A two-helix minibinder against a mycobacterial thioesterase

The target is a thioesterase from Mycobacterium sp. 852002-50816_SCH5313054-b. The site combines a group of helices with a neighbouring strand surface, where nonpolar side chains lie beside accessible backbone.

Target sequence: MDEIFSVRITVRDYEIDAQGHVSALVYQQWAHFASMACIRDAGARIEELTAQGLGPIDLEVTTRFHRELHLGDEVDVTCSFEWNPGRTYRTMQEIRKPDGTLVAEVNSLGAVLDLARRRMIANPADRLRSITDFPERLGLGEPVSVGQGV

Starting binder, 66 residues: SKELKEALYELYYKFWQQFQDIQYEVVIALLNGDDDDDDDSKETFEKFFELQKFMSKMEEIFDELQ

Here is the predicted structure of the unmutated complex.
Amino acid sequence: MDEIFSVRITVRDYEIDAQGHVSALVYQQWAHFASMACIRDAGARIEELTAQGLGPIDLEVTTRFHRELHLGDEVDVTCSFEWNPGRTYRTMQEIRKPDGTLVAEVNSLGAVLDLARRRMIANPADRLRSITDFPERLGLGEPVSVGQGV
Amino acid sequence: SKELKEALYELYYKFWQQFQDIQYEVVIALLNGDDDDDDDSKETFEKFFELQKFMSKMEEIFDELQ
């Protein structure tokens, strides 16, 4: 059975706003948490990236809301990536109740920042592939431009 | 333990909020295209990397507690 990576999260009291709803930015935190868990599940050695003075940065984050959540609710947060030529990539999460109800979607545009140069690196996909034991789990299989064309 | 996992997650939540502010400052610096010699810009990038490294270690520990 094909499985998209996911993590289970329970809504916590400090994540609830004054109106009794999950605060809007909390969905982005859950998405980020899921993305880091997904990368580690693929066997990415993030400390190698850090040792090179490299780190991911979000340039755009979009959240679409479909259903509200309340204290103690559980959700599954999926994570997948879309890699393109160039300096940026996309990260996508679907946030669903255990019964499959879609609660929210998060889509991020990211890059990898080089501390020493204070610039984004040219090919984040290649760099992440080089530090990842199971790159296919992140959509980073073989770097083939011919095989991916229309 | 469950208590340790919950305490770590709440601490991570608070650091993540601070991280968002610093990340925005880095993005603004990137948009301005300023030179590499700006002391304020360099300090902002260093804070970003230091906090990101710290949060990455928290994420690793949290995964181990799962």
């Amino acid at each position: 059975m094909d499985e998209i990576f996911s993590v289970r999260i329970t809504v916590r009291d400090y994540e609830i706003d004054a109106q009794g709803h999950v605060s809007a930015l909390v969905y982005q935190q859950w998405a980020h948490f899921a993305s880091m868990a997904c990368i580690r599940d693929a066997g990415a050695r993030i400390e190698e990236l850090t040792a090179q003075g490299l780190g991911p940065i979000d340039l755009e984050v979009t959240t679409r809301f479909h259903r509200e959540l309340h204290l103690g609710d559980e959700v599954d947060v999926t994570c997948s990536f879309e890699w393109n030529p160039g300096r940026t990539y996309r990260t996508m999460q679907e946030i669903r109740k255990p019964d499959g109800t879609l609660v929210a979607e998060v889509n991020s545009l990211g890059a990898v920042l080089d501390l020493a140069r204070r610039r984004m690196i040219a090919n984040p996909a290649d760099r992440l592939r080089s530090i990842t034991d199971f790159p296919e789990r992140l959509g980073l299989g073989e770097p083939v431009s011919v095989g991916q064309g229309v | 333990s469950k208590e340790l996992k919950e305490a770590l997650y709440e601490l991570y939540y608070k650091f993540w909020q601070q991280f968002q502010d610093i990340q925005y400052e880095v993005v603004i610096a990137l948009l301005n295209g300023d030179d590499d010699d700006d002391d304020d810009s360099k300090e902002t990038f260093e804070k970003f990397f230091e906090l990101q490294k710290f949060m990455s270690k928290m994420e690793e520990i949290f995964d181990e507690l799962q």

All structures and outcomes here are computed, and none has been checked by experiment.

The binder's first helix runs from target R12 and Y14, past Q29, H32 and F33, to the strand residues I57 and D58. Its second helix returns across target L113, L115 and the G53–P56 segment toward M36 and R40. Each round alters the best design so far, called the parent sequence. Changed residues always belong to the binder, and the partners they touch belong to the target.

1. Y24→N replaces a first-helix tyrosine that has no persistent contact with the target. The variant outperforms the starting design in silico and becomes the parent sequence. N24 finds no partner either, but binder Y12 now meets target Q29, and binder W16 and Q20 engage L25, while binder Y9 leaves F33. The benefit appears indirect, and contacts at position 24 do not explain it.

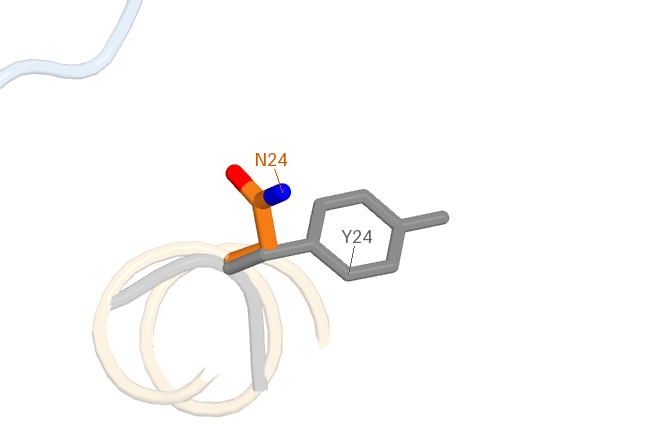
Y24→N, with the old side chain gray and the new one orange; target residues, blue in close-ups, are too distant to appear here. Each close-up shows one of several predicted models, with close polar atoms joined by dashes; a bond that most other predictions lack is treated as absent in the text.

2. E10→K reverses the charge of a first-helix residue that rests against target Y14 and forms a backbone hydrogen bond with it. The prediction is essentially unchanged, and the parent sequence stays. K10 still lies against Y14, without the hydrogen bond, which suggests that charge matters little here.

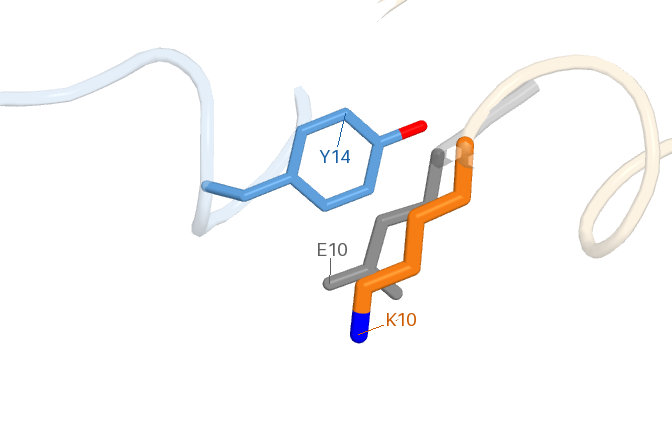
E10→K beside target Y14.

3. E46→Q/F48→Y/F49→L alters the second helix, where E46 grazes target L115, F48 covers I57 and L113, and F49 spans G53, L54, G55, L113 and L115. A large predicted loss follows. Q46 remains marginal, and Y48 keeps its packing while adding hydrogen bonds to the G55 and P56 backbone, but L49 retains only L115. Lost coverage at position 49 is a likely cause, although burying a hydroxyl at 48 could also be costly.

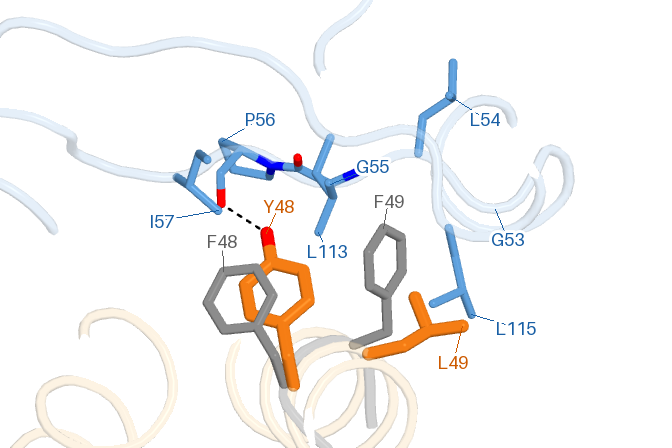
F48→Y/F49→L with target G53 through I57, L113 and L115.

4. E6→D/W16→L/E60→D shortens three side chains. E6 forms a salt bridge with target R12, W16 lies across L25, Q28, Q29 and H32, and binder E60 brushes R40. The variant scores below the parent sequence. D60 gains a salt bridge to R40, but D6 loses the one to R12, and L16 reaches only Q29 and H32. Either loss on the first helix could outweigh the new pairing.

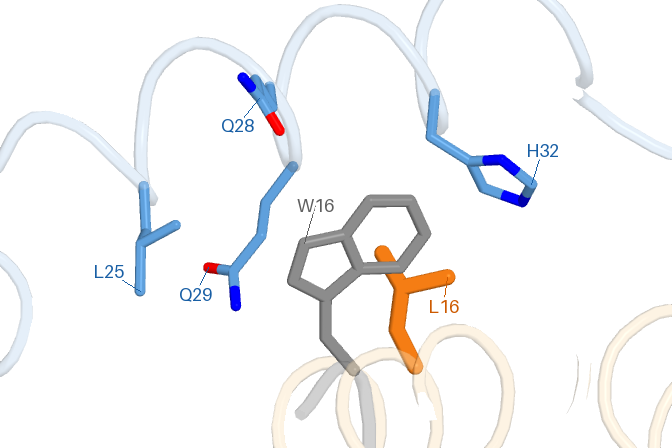
W16→L with target L25, Q28, Q29 and H32.

5. D36→G/F49→Y/E60→Y/D63→E involves a loop residue at the edge of target R118, the ring on the G53–G55 patch, and two acids near R40, of which D63 forms a salt bridge. The modelled interaction gets weaker. G36 makes a backbone hydrogen bond to R118, Y60 rests on R40, and E63 preserves the bridge. Y49 hydrogen-bonds to the T50 backbone but leaves L54, G55 and L113, so its hydroxyl may draw the ring out of a favourable seat.

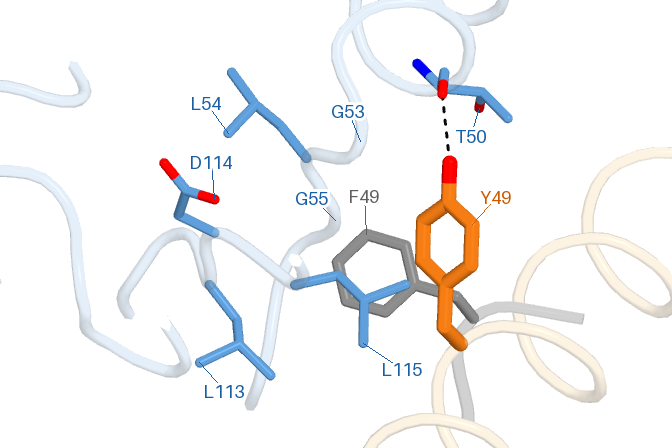
F49→Y with target T50, G53 through G55, and L113 through L115.

6. E10→L/Y13→G/F45→R/F48→L affects both helices. E10 touches target Y14, Y13 covers Y14, E15 and Q29, F45 lies on L113 and R118, and F48 on I57 and L113. This design scores far below the parent sequence. L10 keeps Y14, but G13 and L48 hardly reach the target, and R45 trades L113 for L115 while placing a positive charge beside R118. Lost aromatic packing and charge repulsion probably add together.

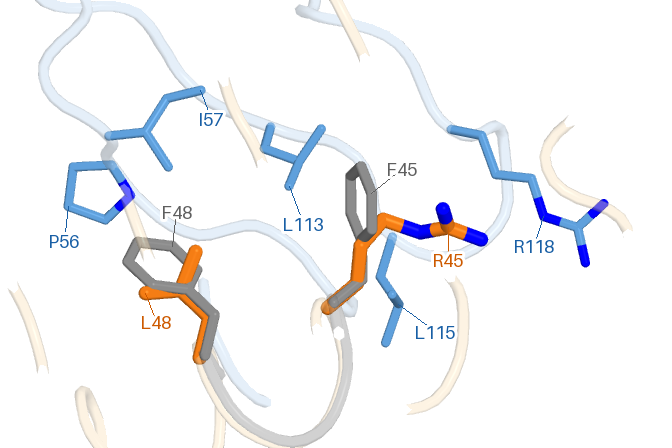
F45→R/F48→L with target P56, I57, L113, L115 and R118.

7. Q23→V/F48→A/E59→D changes the ring over target I57 and L113 along with two polar residues: Q23 hydrogen-bonds to the D58 backbone, and E59 bonds to H32 and R40 while lying against M36. The predicted loss is large. The binder can no longer be placed reliably, so its new contacts are unknown. All three replacements are shorter and may fail to reach the former partners.

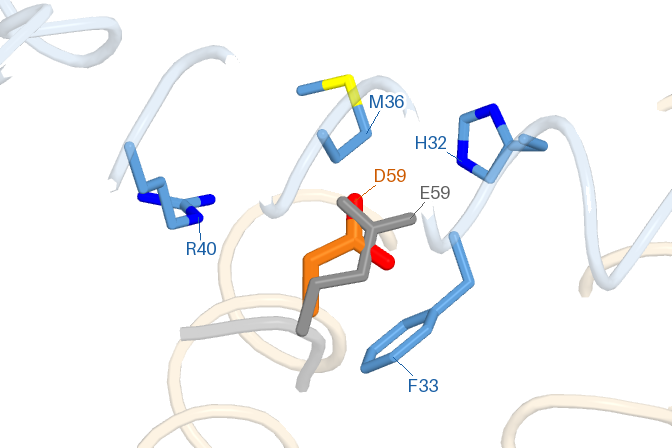
E59→D with target H32, F33, M36 and R40.

8. Q20→L/F48→V/D63→W replaces the residues that touch target L25, the I57/L113 pair and R40, respectively. The variant underperforms in silico. L20 meets L25 and Q28, and W63 exchanges the salt bridge for packing against F5 and A37. V48 only skims L113, and binder V26 and V27 come away from I57. A large residue at 48 plausibly holds this nonpolar cluster together.

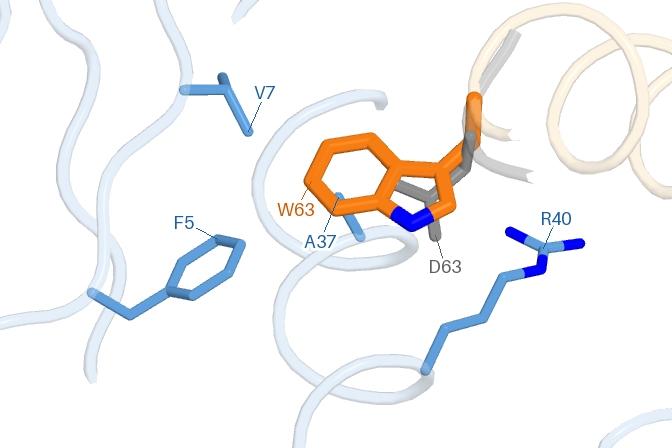
D63→W with target F5, V7, A37 and R40.

9. Q23→N/E46→M/F49→S/E59→Q revisits Q23 on target I57 and D58, E46 near L115, F49 on the G53–G55 patch, and E59 at H32, M36 and R40. The result is a predicted loss. N23 keeps the D58 backbone bond but loses I57, M46 has no lasting partner, and S49 scarcely reaches L115. Q59 lies against M36, A37 and R40 without the H32 bond. Reduced packing and lost hydrogen bonding may both contribute.

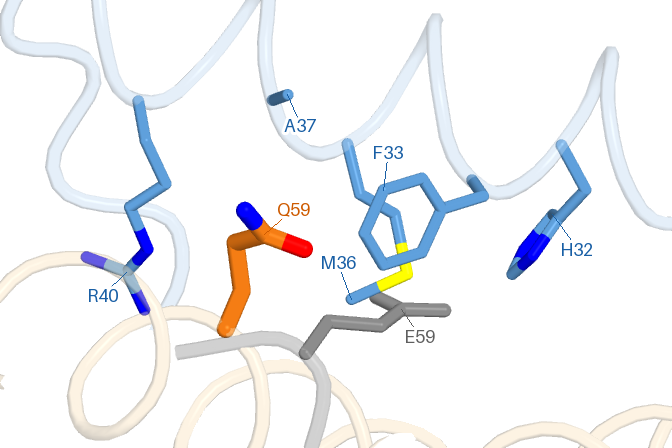
E59→Q with target H32, F33, M36, A37 and R40.

10. E10→A/D37→W/Q52→L changes a neighbour of target Y14, a loop aspartate paired with R118, and a second-helix glutamine that lies on G55 and P56 and bonds to the P56 backbone. The design scores below the parent sequence, which still carries only Y24→N. A10 keeps its contacts, whereas W37 and L52 touch the same partners without the salt bridge or hydrogen bond. Polar interactions seem to have been surrendered for too little new packing.

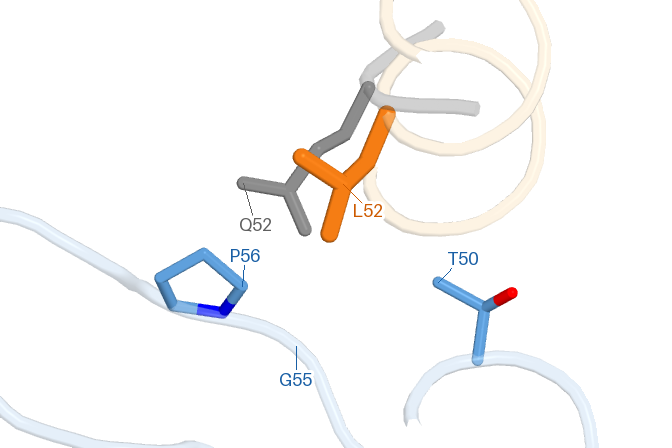
Q52→L with target T50, G55 and P56.

11. L30→K/F49→L/F62→Q replaces three nonpolar residues: L30 on target L113, F49 across G53–G55, L113 and L115, and F62 on F33. The modelled interaction gets much weaker. No dependable arrangement of the complex emerges, so contacts cannot supply the reason. Two polar side chains facing nonpolar partners, together with a smaller residue at 49, would be expected to fit poorly.

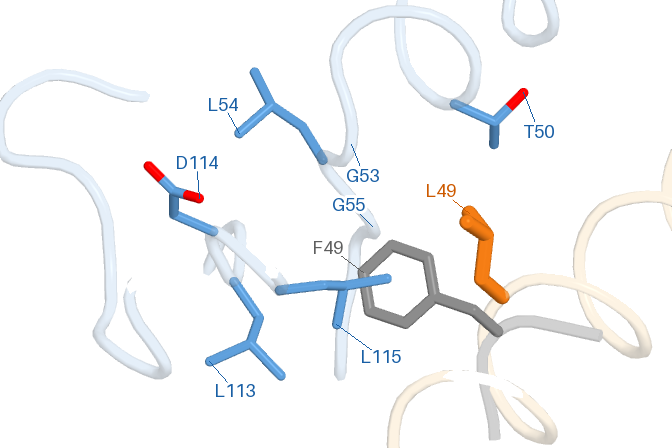
F49→L with target T50, G53 through G55, and L113 through L115.

12. W16→F/Q52→F/E60→K changes the tryptophan over target L25, Q28, Q29 and H32, the glutamine on G55 and P56, and the glutamate that brushes R40. The variant scores above the parent sequence, and all three changes are carried forward. F16 keeps the same packing partners without the L25 backbone bond. F52 gives up the P56 hydrogen bond but extends among M36, I46, T50 and P56, and K60 lies along R40 and pairs with E47. Filling this largely nonpolar recess is an attractive explanation, though no single change can be credited.

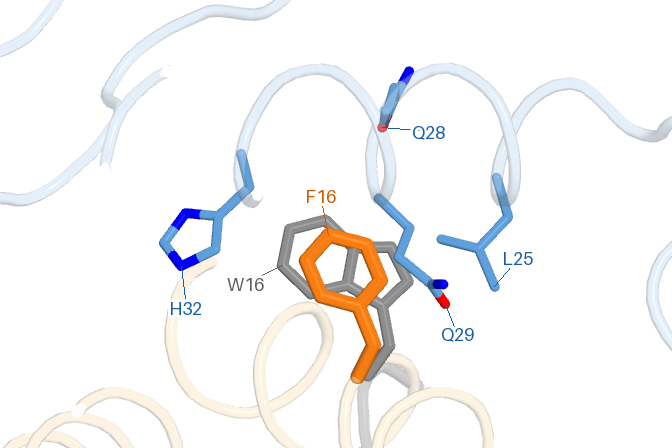
W16→F with target L25, Q28, Q29 and H32.

13. F45→L/F52→L/K53→Y/E59→P runs along the second helix, where F45 touches target L113 and R118, F52 fills the recess, K53 meets T50, and E59 engages H32, M36 and R40. The design underperforms in silico by a wide margin. L45 shifts from L113 to L115, L52 loses M36 and T50, and Y53 turns to E47. P59 touches M36 and A37 but offers neither the H32 bond nor the R40 salt bridge. Besides these losses, proline may disturb the helix.

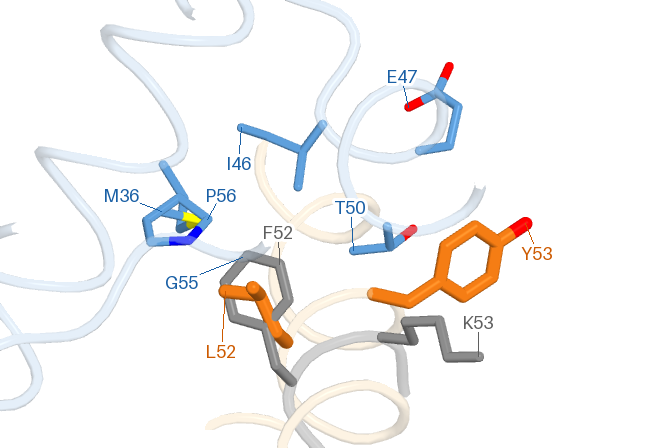
F52→L/K53→Y with target M36, I46, E47, T50, G55 and P56.

14. E10→K repeats the charge reversal beside target Y14, now in the updated parent sequence. The two score about level, and E10 is retained. K10 preserves both the packing and the backbone hydrogen bond, again suggesting that this contact asks little of the side chain.

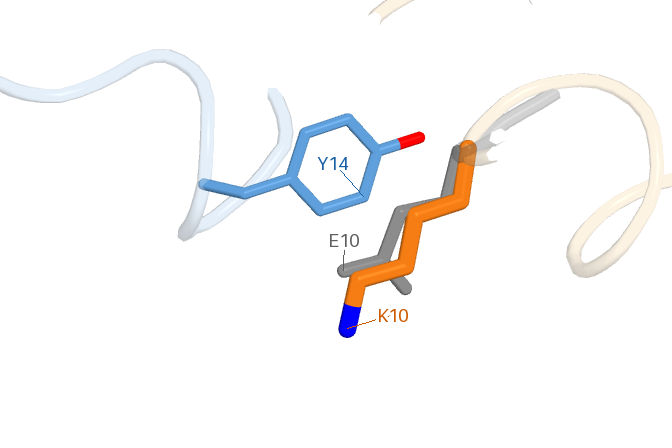
E10→K beside target Y14.

15. D63→L replaces an aspartate near the end of the second helix, which in this parent sequence only grazes target R40. The modelled interaction holds steady, and the change is not kept. L63 settles against F33 and A37. This edge of the interface apparently accepts a nonpolar residue without rewarding it.

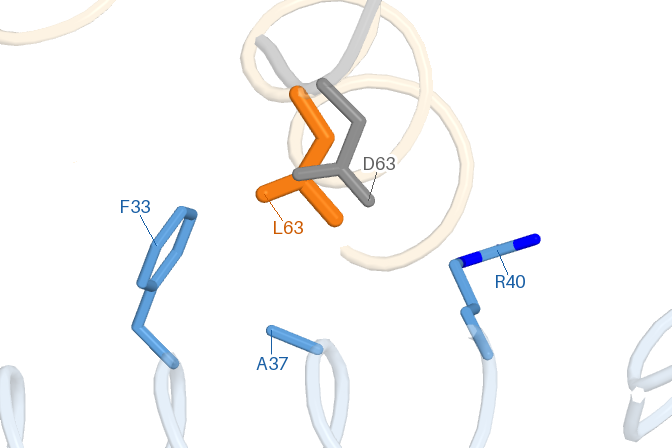
D63→L with target F33, A37 and R40.

16. Y9→F/E10→Q/Q20→L alters the first helix. Y9 touches target R12 and hydrogen-bonds to Q29, E10 meets Y14, and Q20 touches L25 and bonds to Q28. There is no clear predicted gain or loss, so the parent sequence stands. F9 lies on R12 and F33, Q10 keeps Y14, and L20 rests on L25 and Q28. The lost hydrogen bonds may be worth little, or new packing may offset them.

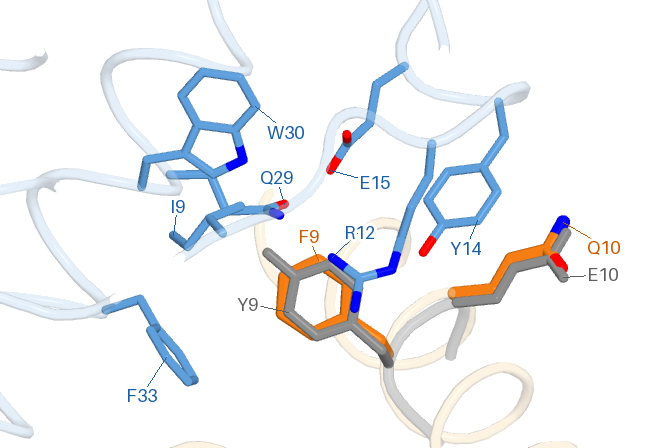
Y9→F/E10→Q with target R12, Y14, Q29, F33 and their neighbours.

17. F48→W enlarges the ring over target I57 and L113. The variant scores on a par with the parent sequence, which keeps F48. W48 holds both partners and adds G55 and P56. There seems to be room for a larger aromatic, although phenylalanine already supplies the useful packing.

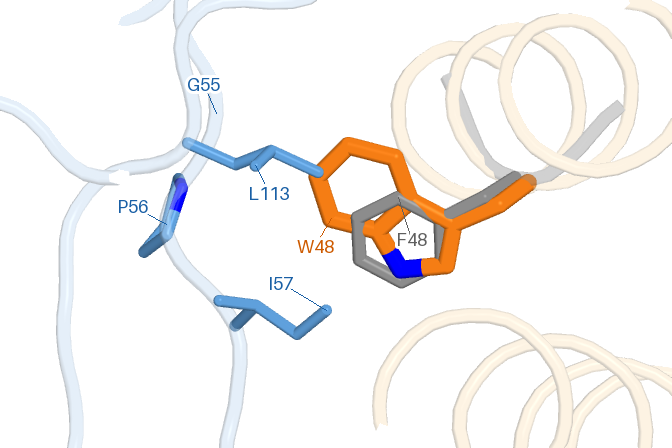
F48→W with target G55, P56, I57 and L113.

18. L31→R/D36→S/K60→V/F62→I changes a first-helix leucine with no stable partner, the loop aspartate near target R118, the lysine on R40 and E47, and the ring on F33. The outcome is a predicted gain, and all four changes are adopted. R31 hydrogen-bonds to the backbone of target L59 and forms a salt bridge with target E60, while S36 makes a backbone hydrogen bond to R118. V60 keeps R40 but loses the E47 bridge, and I62 stays on F33. Extending the interface along the strand may explain the gain, but R31 is not tested alone.

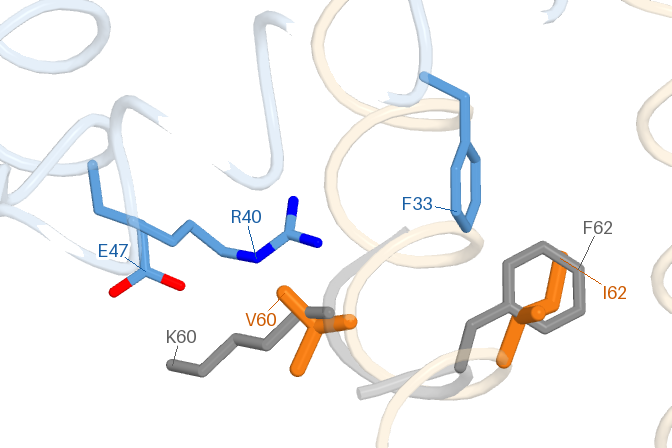
K60→V/F62→I with target F33, R40 and E47.

The best design is that of round 18, which combines W16→F/Y24→N/L31→R/D36→S/Q52→F/E60→V/F62→I. It far outperforms the starting binder in silico, and its interface is predicted with confidence.

Final sequence: SKELKEALYELYYKFFQQFQDIQNEVVIALRNGDDSDDDDSKETFEKFFELFKFMSKMEVIIDELQ

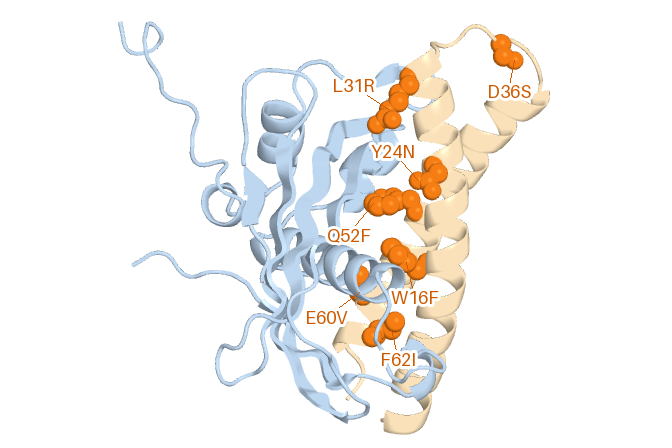
The final complex, with the target pale blue, the binder pale orange, and side chains that differ from the start shown as orange spheres.

The predictions favour a row of aromatic residues at binder positions 45, 48, 49 and 52, covering the target from L113 and I57 to the recess at M36 and I46. Phenylalanine suits all four, and tryptophan is tolerated at 48. Nonpolar binder residues at 26, 27 and 30 complete the strand contact. Rings at 13 and 16 cover the target's helices around Q29, and a nonpolar residue at 62 meets F33.

Around this core, the favoured designs use long polar side chains: binder Q23 to the D58 backbone, binder R31 to target L59 and E60, and binder E59 to H32 and R40. Asparagine is preferred to tyrosine at binder position 24, for no evident contact reason, while positions 9, 10, 20 and 63 allow some latitude.

The predictions argue against smaller side chains in the aromatic row, tyrosine at 49, a positive charge at 45 beside target R118, polar residues at 30 and 62, and shortening or removing the polar groups at 23 and 59. These cautions all come from rounds with several changes, so they are firmer as a pattern than for any one residue.